Student: How does a nanobody grip a surface that mixes exposed aromatic rings, acidic side chains and strand backbone? That is the problem posed by this DUF4288 domain-containing protein from Desulfobulbales.

The target sequence is: MNSYYFRLEVEPQVENPVIAHVSRAVAHAWVLSADIDEARNVAFRFLKSDHWEVTEEKDAYLLTPERIDELKTEELSHYQAAQSEGIHVKFYYWHRSE

The starting nanobody is: EVQLVESGGGLVKPGGSLRLSCAASGFTFSDYIMAWFRQAPGKEREFVSAITRNGFPLYARSVKGRFTISRDNAKNSLYLQMNSLRAEDTAVYYCAALLLTVSIRYREDYDYWGQGTLVTVSS

Computed backbone of the complex, before any changes:
Amino acid sequence: MNSYYFRLEVEPQVENPVIAHVSRAVAHAWVLSADIDEARNVAFRFLKSDHWEVTEEKDAYLLTPERIDELKTEELSHYQAAQSEGIHVKFYYWHRSE
Amino acid sequence: EVQLVESGGGLVKPGGSLRLSCAASGFTFSDYIMAWFRQAPGKEREFVSAITRNGFPLYARSVKGRFTISRDNAKNSLYLQMNSLRAEDTAVYYCAALLLTVSIRYREDYDYWGQGTLVTVSS
Repeated sequence: MNSYYFRLEVEPQVENPVIAHVSRAVAHAWVLSADIDEARNVAFRFLKSDHWEVTEEKDAYLLTPERIDELKTEELSHYQAAQSEGIHVKFYYWHRSE
Repeated sequence: EVQLVESGGGLVKPGGSLRLSCAASGFTFSDYIMAWFRQAPGKEREFVSAITRNGFPLYARSVKGRFTISRDNAKNSLYLQMNSLRAEDTAVYYCAALLLTVSIRYREDYDYWGQGTLVTVSS
């Protein structure tokens, strides 16, 4: 099993309860998987099940031991959560203008 | 008023099974990510399982393969089927609801909590 990281731009689908307030978000996903394509599919399925559409993949890579050693405290905690649960996703939202 | 009411806890021998239920009211159930957390005596409340609005399940490694989370949006109900129970599964189990998905494993991000149901796994 390998650890993969994705940084994905997403937009709420019409069914998403935040649609009136959120225009877009960035989802950071840490995924345990056999390979990057499987890992991407898991991340996309999670996001779709939470009523998000992926509009752009900004970043995608294997977390090598060297990269793991370089993680700062917050990033390390997200990596460790995925080790425990198979996938961990963190969102950063952009709110709609009034 | 928002209410989450857990039931189905009890005493079971190791290797046994229990099914927990959480009845929800006072909010639009289908809009929320739902989760189970647990707290053993002397320990912090820890993540067990979550299920997204459209049914994608997540599990803590310690329960994956043994526990199954499910939801029935028509009945405003969340379930946890617990199989192959172990002594370390002994805890109070809490139902929780999250609207804004920031991070689903951290208890401090959840909006609503139930009062808990006790599960005891003992010989």

Tutor: It has to combine nonpolar packing with well-placed polar partners. All structures and outcomes here come from computation, not experiment. Numbering runs sequentially along each chain, without an antibody scheme.

Student: With Y to D at position 59 and I to A at position 104, does the nanobody bind more tightly than the starting design?

Tutor: No, it is predicted to bind far less tightly, and has no reliable placement. Binder Y59 in CDR2 only grazes target S84 and E85, while I104 in CDR3 rests against target F46. Alanine may give up that packing and aspartate may repel E85, but the effects can't be separated.

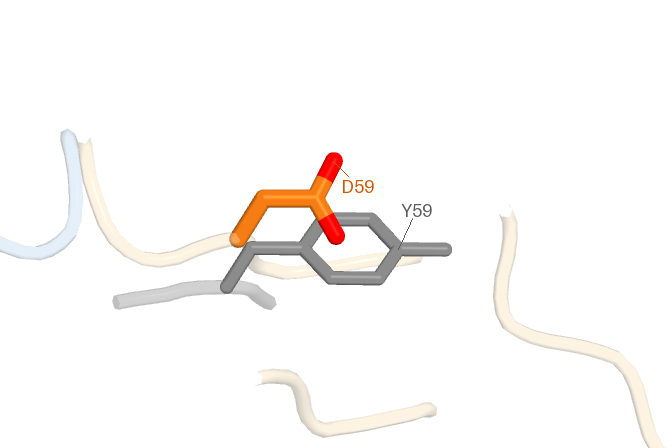
Y to D at position 59, with no target residue near enough to draw; close-ups show old side chains in gray, new ones in orange and target residues in blue. Here and below, any dashes link polar atoms that lie close in one sampled model; a bond that most other predictions lack is treated as absent in the text.

Student: I'm worried R to W at position 53 might wreck binding. Should I be?

Tutor: Yes, binding is predicted to worsen sharply. In CDR2, R53 lies against target P17 and H51 and forms a salt bridge with D50. Tryptophan is bulky and cannot supply that charge, which may be why no convincing complex emerges.

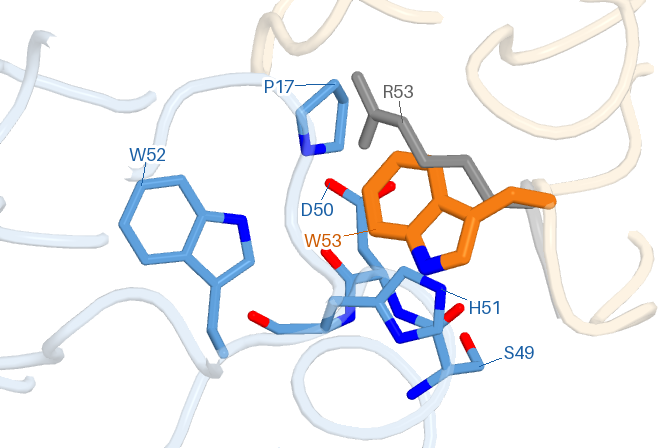
R to W at position 53, overlaid on the earlier pose, near target P17, D50 and H51.

Student: Does V to Y at position 102, with Y to L at position 106, reduce affinity?

Tutor: Yes, predicted affinity decreases, and the placement becomes uncertain. In CDR3, V102 touches target K90 and pairs backbones with F91, while binder Y106 leans on target H88. Crowding at 102 or losing the ring at 106 could be responsible.

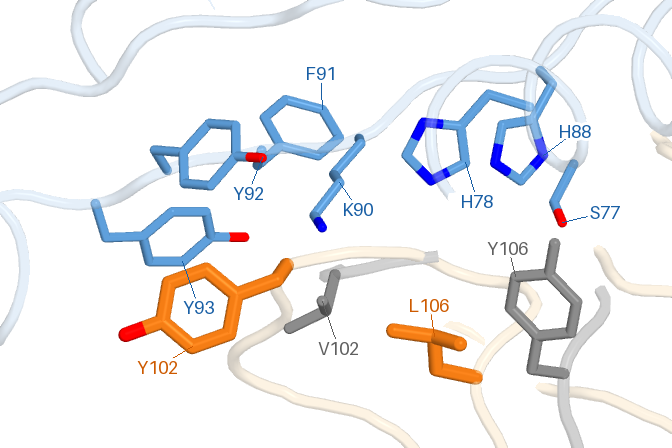
V to Y at position 102 and Y to L at position 106, near target H88, K90 and F91.

Student: Do I to V at position 33 and N to S at position 54 give tighter binding?

Tutor: Yes, predicted binding is tighter, and both swaps enter the running best. Either residue at 33, in CDR1, just brushes target D50. In CDR2, S54 loses asparagine's contact with target H51, but keeps the backbone pairing with S49 and adds a hydrogen bond to that residue's backbone. The short hydroxyl side chain may fit well there, though this round doesn't isolate it.

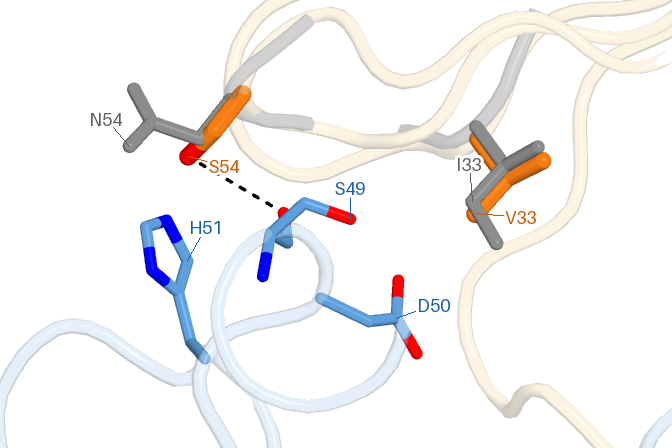
N to S at position 54 and I to V at position 33, near target S49, D50 and H51.

Student: Should I worry about F to W at position 56 with L to K at position 99?

Tutor: Yes, binding is predicted to be much worse, with no dependable pose. Binder F56 in CDR2 covers R45, F46 and S49 on a target helix, and L99 in CDR3 meets target P17. The larger ring may not fit, or lysine's charge may suit the nonpolar proline poorly.

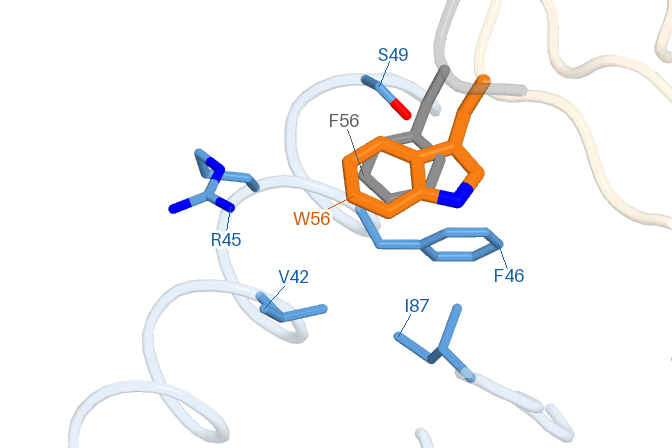
F to W at position 56, near target R45, F46 and S49.

Student: Does T to P at position 101 lower affinity?

Tutor: Yes, computed affinity falls steeply, and no clear binding arrangement appears. In CDR3, T101 hydrogen-bonds to target D50, touches F91 and bonds through its backbone to Y93. Proline removes the hydroxyl and restricts the backbone, perhaps distorting the loop.

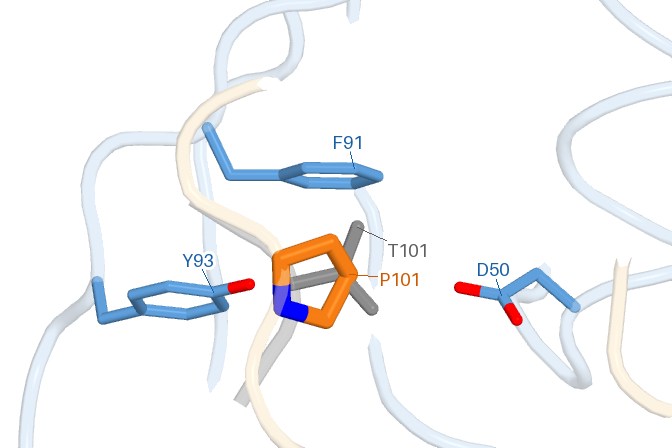
T to P at position 101, near target D50, F91 and Y93.

Student: Does T to P at position 101 together with V to D at position 102 bind more tightly than the running best?

Tutor: No, far less tightly in the prediction. Binder D102 gains a salt bridge with target K90, but P101 keeps only the backbone bond to target Y93. Binder Y106 also shifts from target H88 to H78. The new charge pair apparently cannot rescue a loop carrying this proline.

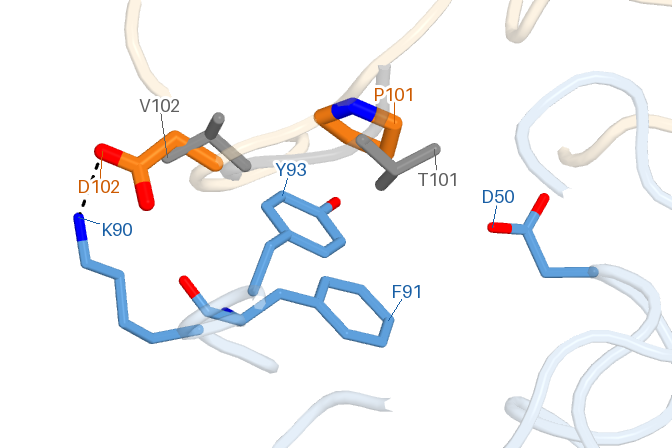
V to D at position 102 and T to P at position 101, near target D50, K90, F91 and Y93.

Student: Might Y to R at position 59 and V to L at position 102 wreck binding?

Tutor: Yes, a large loss is predicted. Binder R59, like tyrosine, only skims target S84 and E85. Binder L102 keeps its backbone pairing with target F91 but packs against Y93 instead of K90. These modest changes don't explain so large a loss.

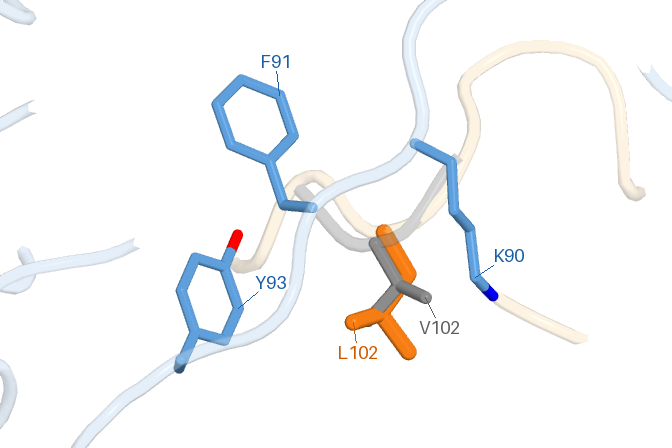
V to L at position 102, near target K90, F91 and Y93.

Student: Does R to Y at position 105 reduce affinity?

Tutor: Yes, modelled affinity drops. In CDR3, R105 lies along target A81, E85 and H88, forming a salt bridge with E85. Tyrosine gains packing and a hydrogen bond at target I87, but loses A81 and the salt bridge, suggesting that the charge is worth more.

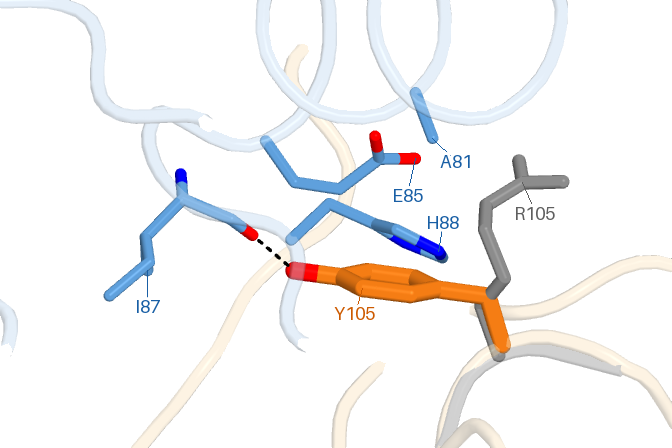
R to Y at position 105, near target A81, E85, I87 and H88.

Student: Is binding tighter with V to I at position 33 and R to W at position 53?

Tutor: No, it is predicted to be far weaker, with no trustworthy pose. Binder V33 hardly reaches target D50, whereas R53 holds both its charged group and its backbone. Tryptophan is the likelier cause, since it also does badly alone.

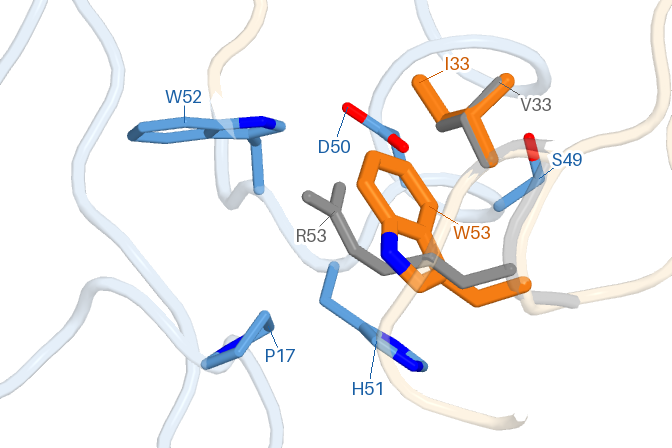
R to W at position 53 and V to I at position 33, overlaid on the earlier pose, near target P17, D50 and H51.

Student: I'm worried about L to Y at position 100 with I to W at position 104. Should I be?

Tutor: No, predicted binding is about the same, so the running best stays. In CDR3, Y100 keeps target Y93 and adds V18. Binder W104 keeps target F46, reaches I87, H88 and V89, and hydrogen-bonds to E85. There seems to be room for larger rings, but the added contact brings no net gain.

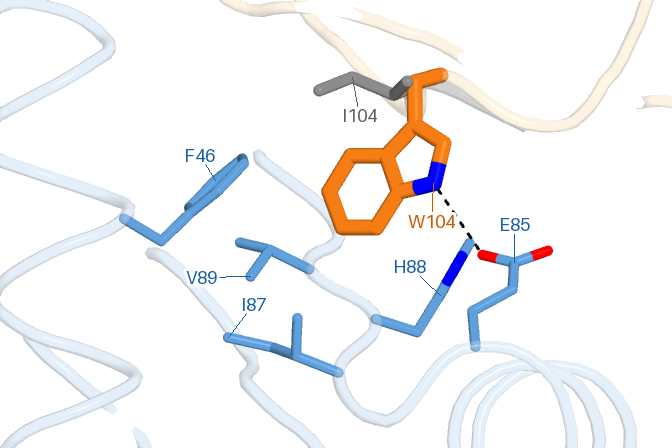
I to W at position 104, near target F46, E85, I87, H88 and V89.

Student: Does Y to R at position 106 cost affinity?

Tutor: Yes, affinity is expected to decrease. Binder Y106 rests on target H88, while arginine finds no lasting partner. A flat ring probably suits that histidine better than a flexible, charged chain does.

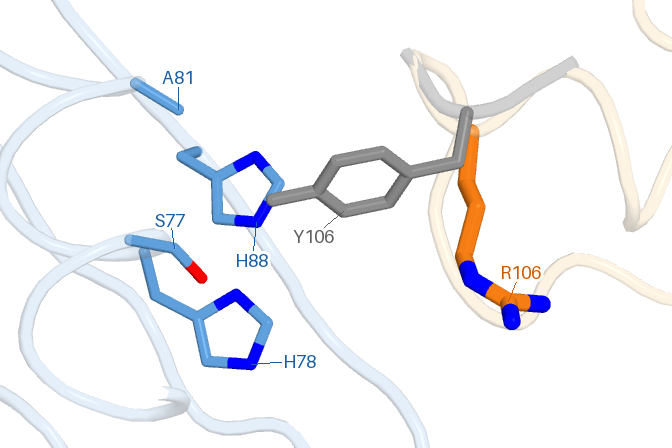
Y to R at position 106, near target H78, A81 and H88.

Student: Do S to N at position 54 and L to G at position 100 tighten binding?

Tutor: No, predicted binding is much weaker, and the pose is unresolved. The swaps remove serine's hydroxyl beside target S49 and leucine's packing against target Y93. The starting design accommodates N54, so suspicion falls more on glycine, which may also loosen CDR3.

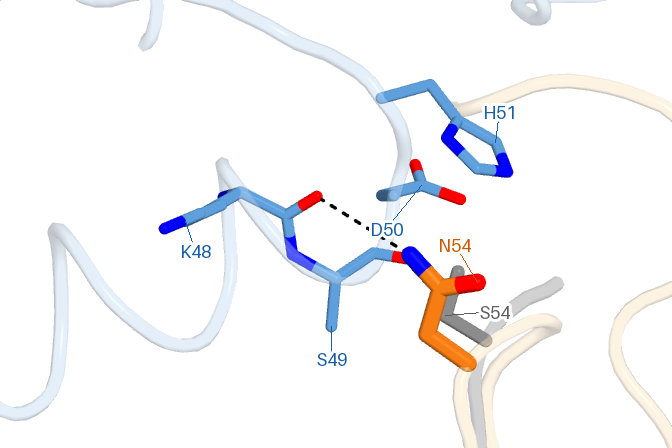
S to N at position 54, near target S49, D50 and H51.

Student: Is S to I at position 54 a reason to worry?

Tutor: Yes, binding is predicted to worsen. Isoleucine still touches target S49 and pairs backbones with it, but loses serine's additional hydrogen bond. That points to a preference for a small hydroxyl side chain here.

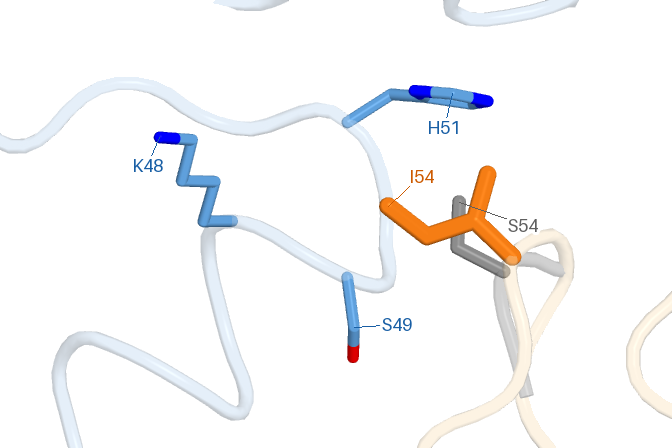
S to I at position 54, near target K48, S49 and H51.

Student: Does D to W at position 31 reduce affinity?

Tutor: Yes, computed affinity declines. Both side chains at this CDR1 position sit against target P17, so the big ring finds no new partner. The contacts don't explain the decline.

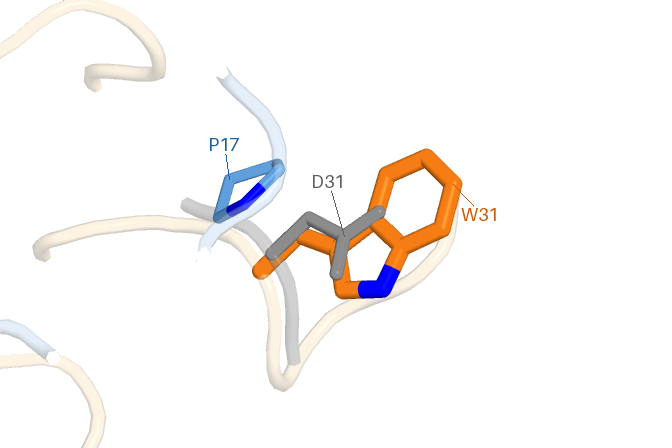
D to W at position 31, near target P17.

Student: With L to V at position 98 and L to V at position 99, is binding tighter than in the running best?

Tutor: Yes, it is predicted to be tighter, and both CDR3 swaps carry forward. Position 98 has no consistent target contact either way, and V99 still meets target P17. Binder T52 now touches target D50 and binder L100 reaches target V18, while binder T101 lets go of target D50 and F91. The shorter, branched side chains may reseat the loop, but neither can be credited alone.

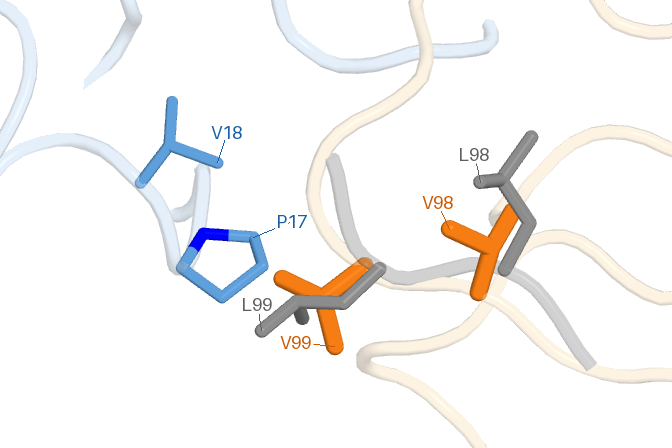
L to V at positions 98 and 99, near target P17 and V18.

Student: Could T to R at position 101 and R to I at position 105 wreck binding?

Tutor: Yes, binding is predicted to worsen greatly. Binder R101 gains a salt bridge with target D50, while I105 keeps arginine's packing but loses the bridge to target E85. The trade may be poor because D50 already has binder R53 as a partner, though either swap could contribute.

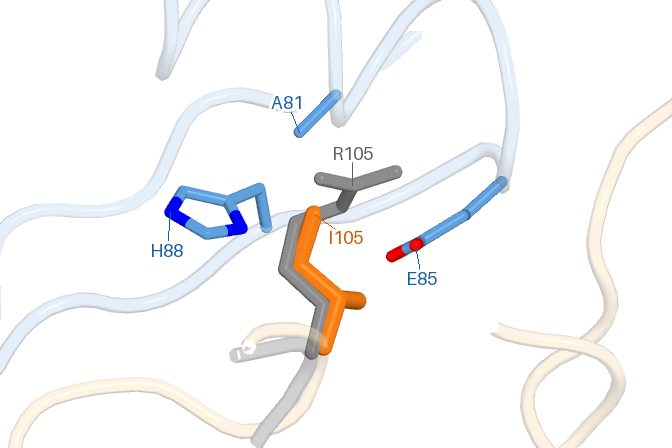
R to I at position 105, near target A81, E85 and H88.

Student: Does V to I at position 33, on its own, reduce affinity?

Tutor: No, predicted affinity increases, and the swap is kept. With an extra carbon, I33 packs against target D50, which valine only brushes. Binder L58 also moves from target F46 to E85. Since this restores the starting residue, the earlier paired gain probably comes from S54, although the surrounding sequence now differs.

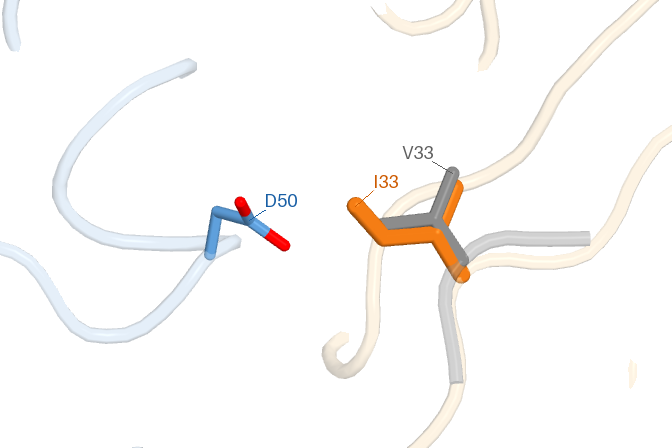
V to I at position 33, near target D50.

Student: Which design is best overall?

Tutor: The one carrying N to S at position 54 and L to V at positions 98 and 99. It is predicted to bind far better than the start, with a confidently modelled interface.

Its sequence is: EVQLVESGGGLVKPGGSLRLSCAASGFTFSDYIMAWFRQAPGKEREFVSAITRSGFPLYARSVKGRFTISRDNAKNSLYLQMNSLRAEDTAVYYCAAVVLTVSIRYREDYDYWGQGTLVTVSS

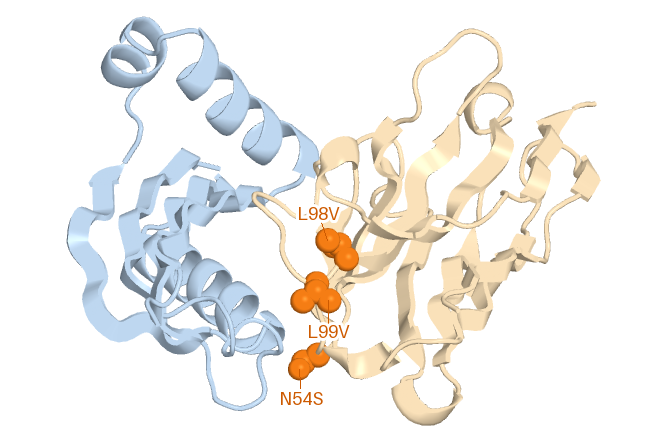
The whole final complex, with the target in pale blue, the binder in pale orange and side chains that differ from the start as orange spheres.

Student: So what does this target want from a binder?

Tutor: The predictions favor arginines at binder positions 53 and 105, paired with target D50 and E85. Along the helix carrying target F46, S49 and D50, they favor small hydroxyl side chains at binder 52 and 54, phenylalanine at 56 and isoleucine at 33.

In CDR3, they favor valines together at 98 and 99, threonine at 101, and a compact valine at 102, whose backbone pairs with target F91. Binder positions 100 and 104 appear to need substantial hydrophobic side chains against target Y93 and F46, and 106 an aromatic ring against target H88.

They argue against replacing either arginine, or placing proline at 101, tryptophan at 31, isoleucine at 54 or arginine at 106. Extra bulk or a new salt bridge is no guarantee of better predicted binding, especially when an existing interaction is given up.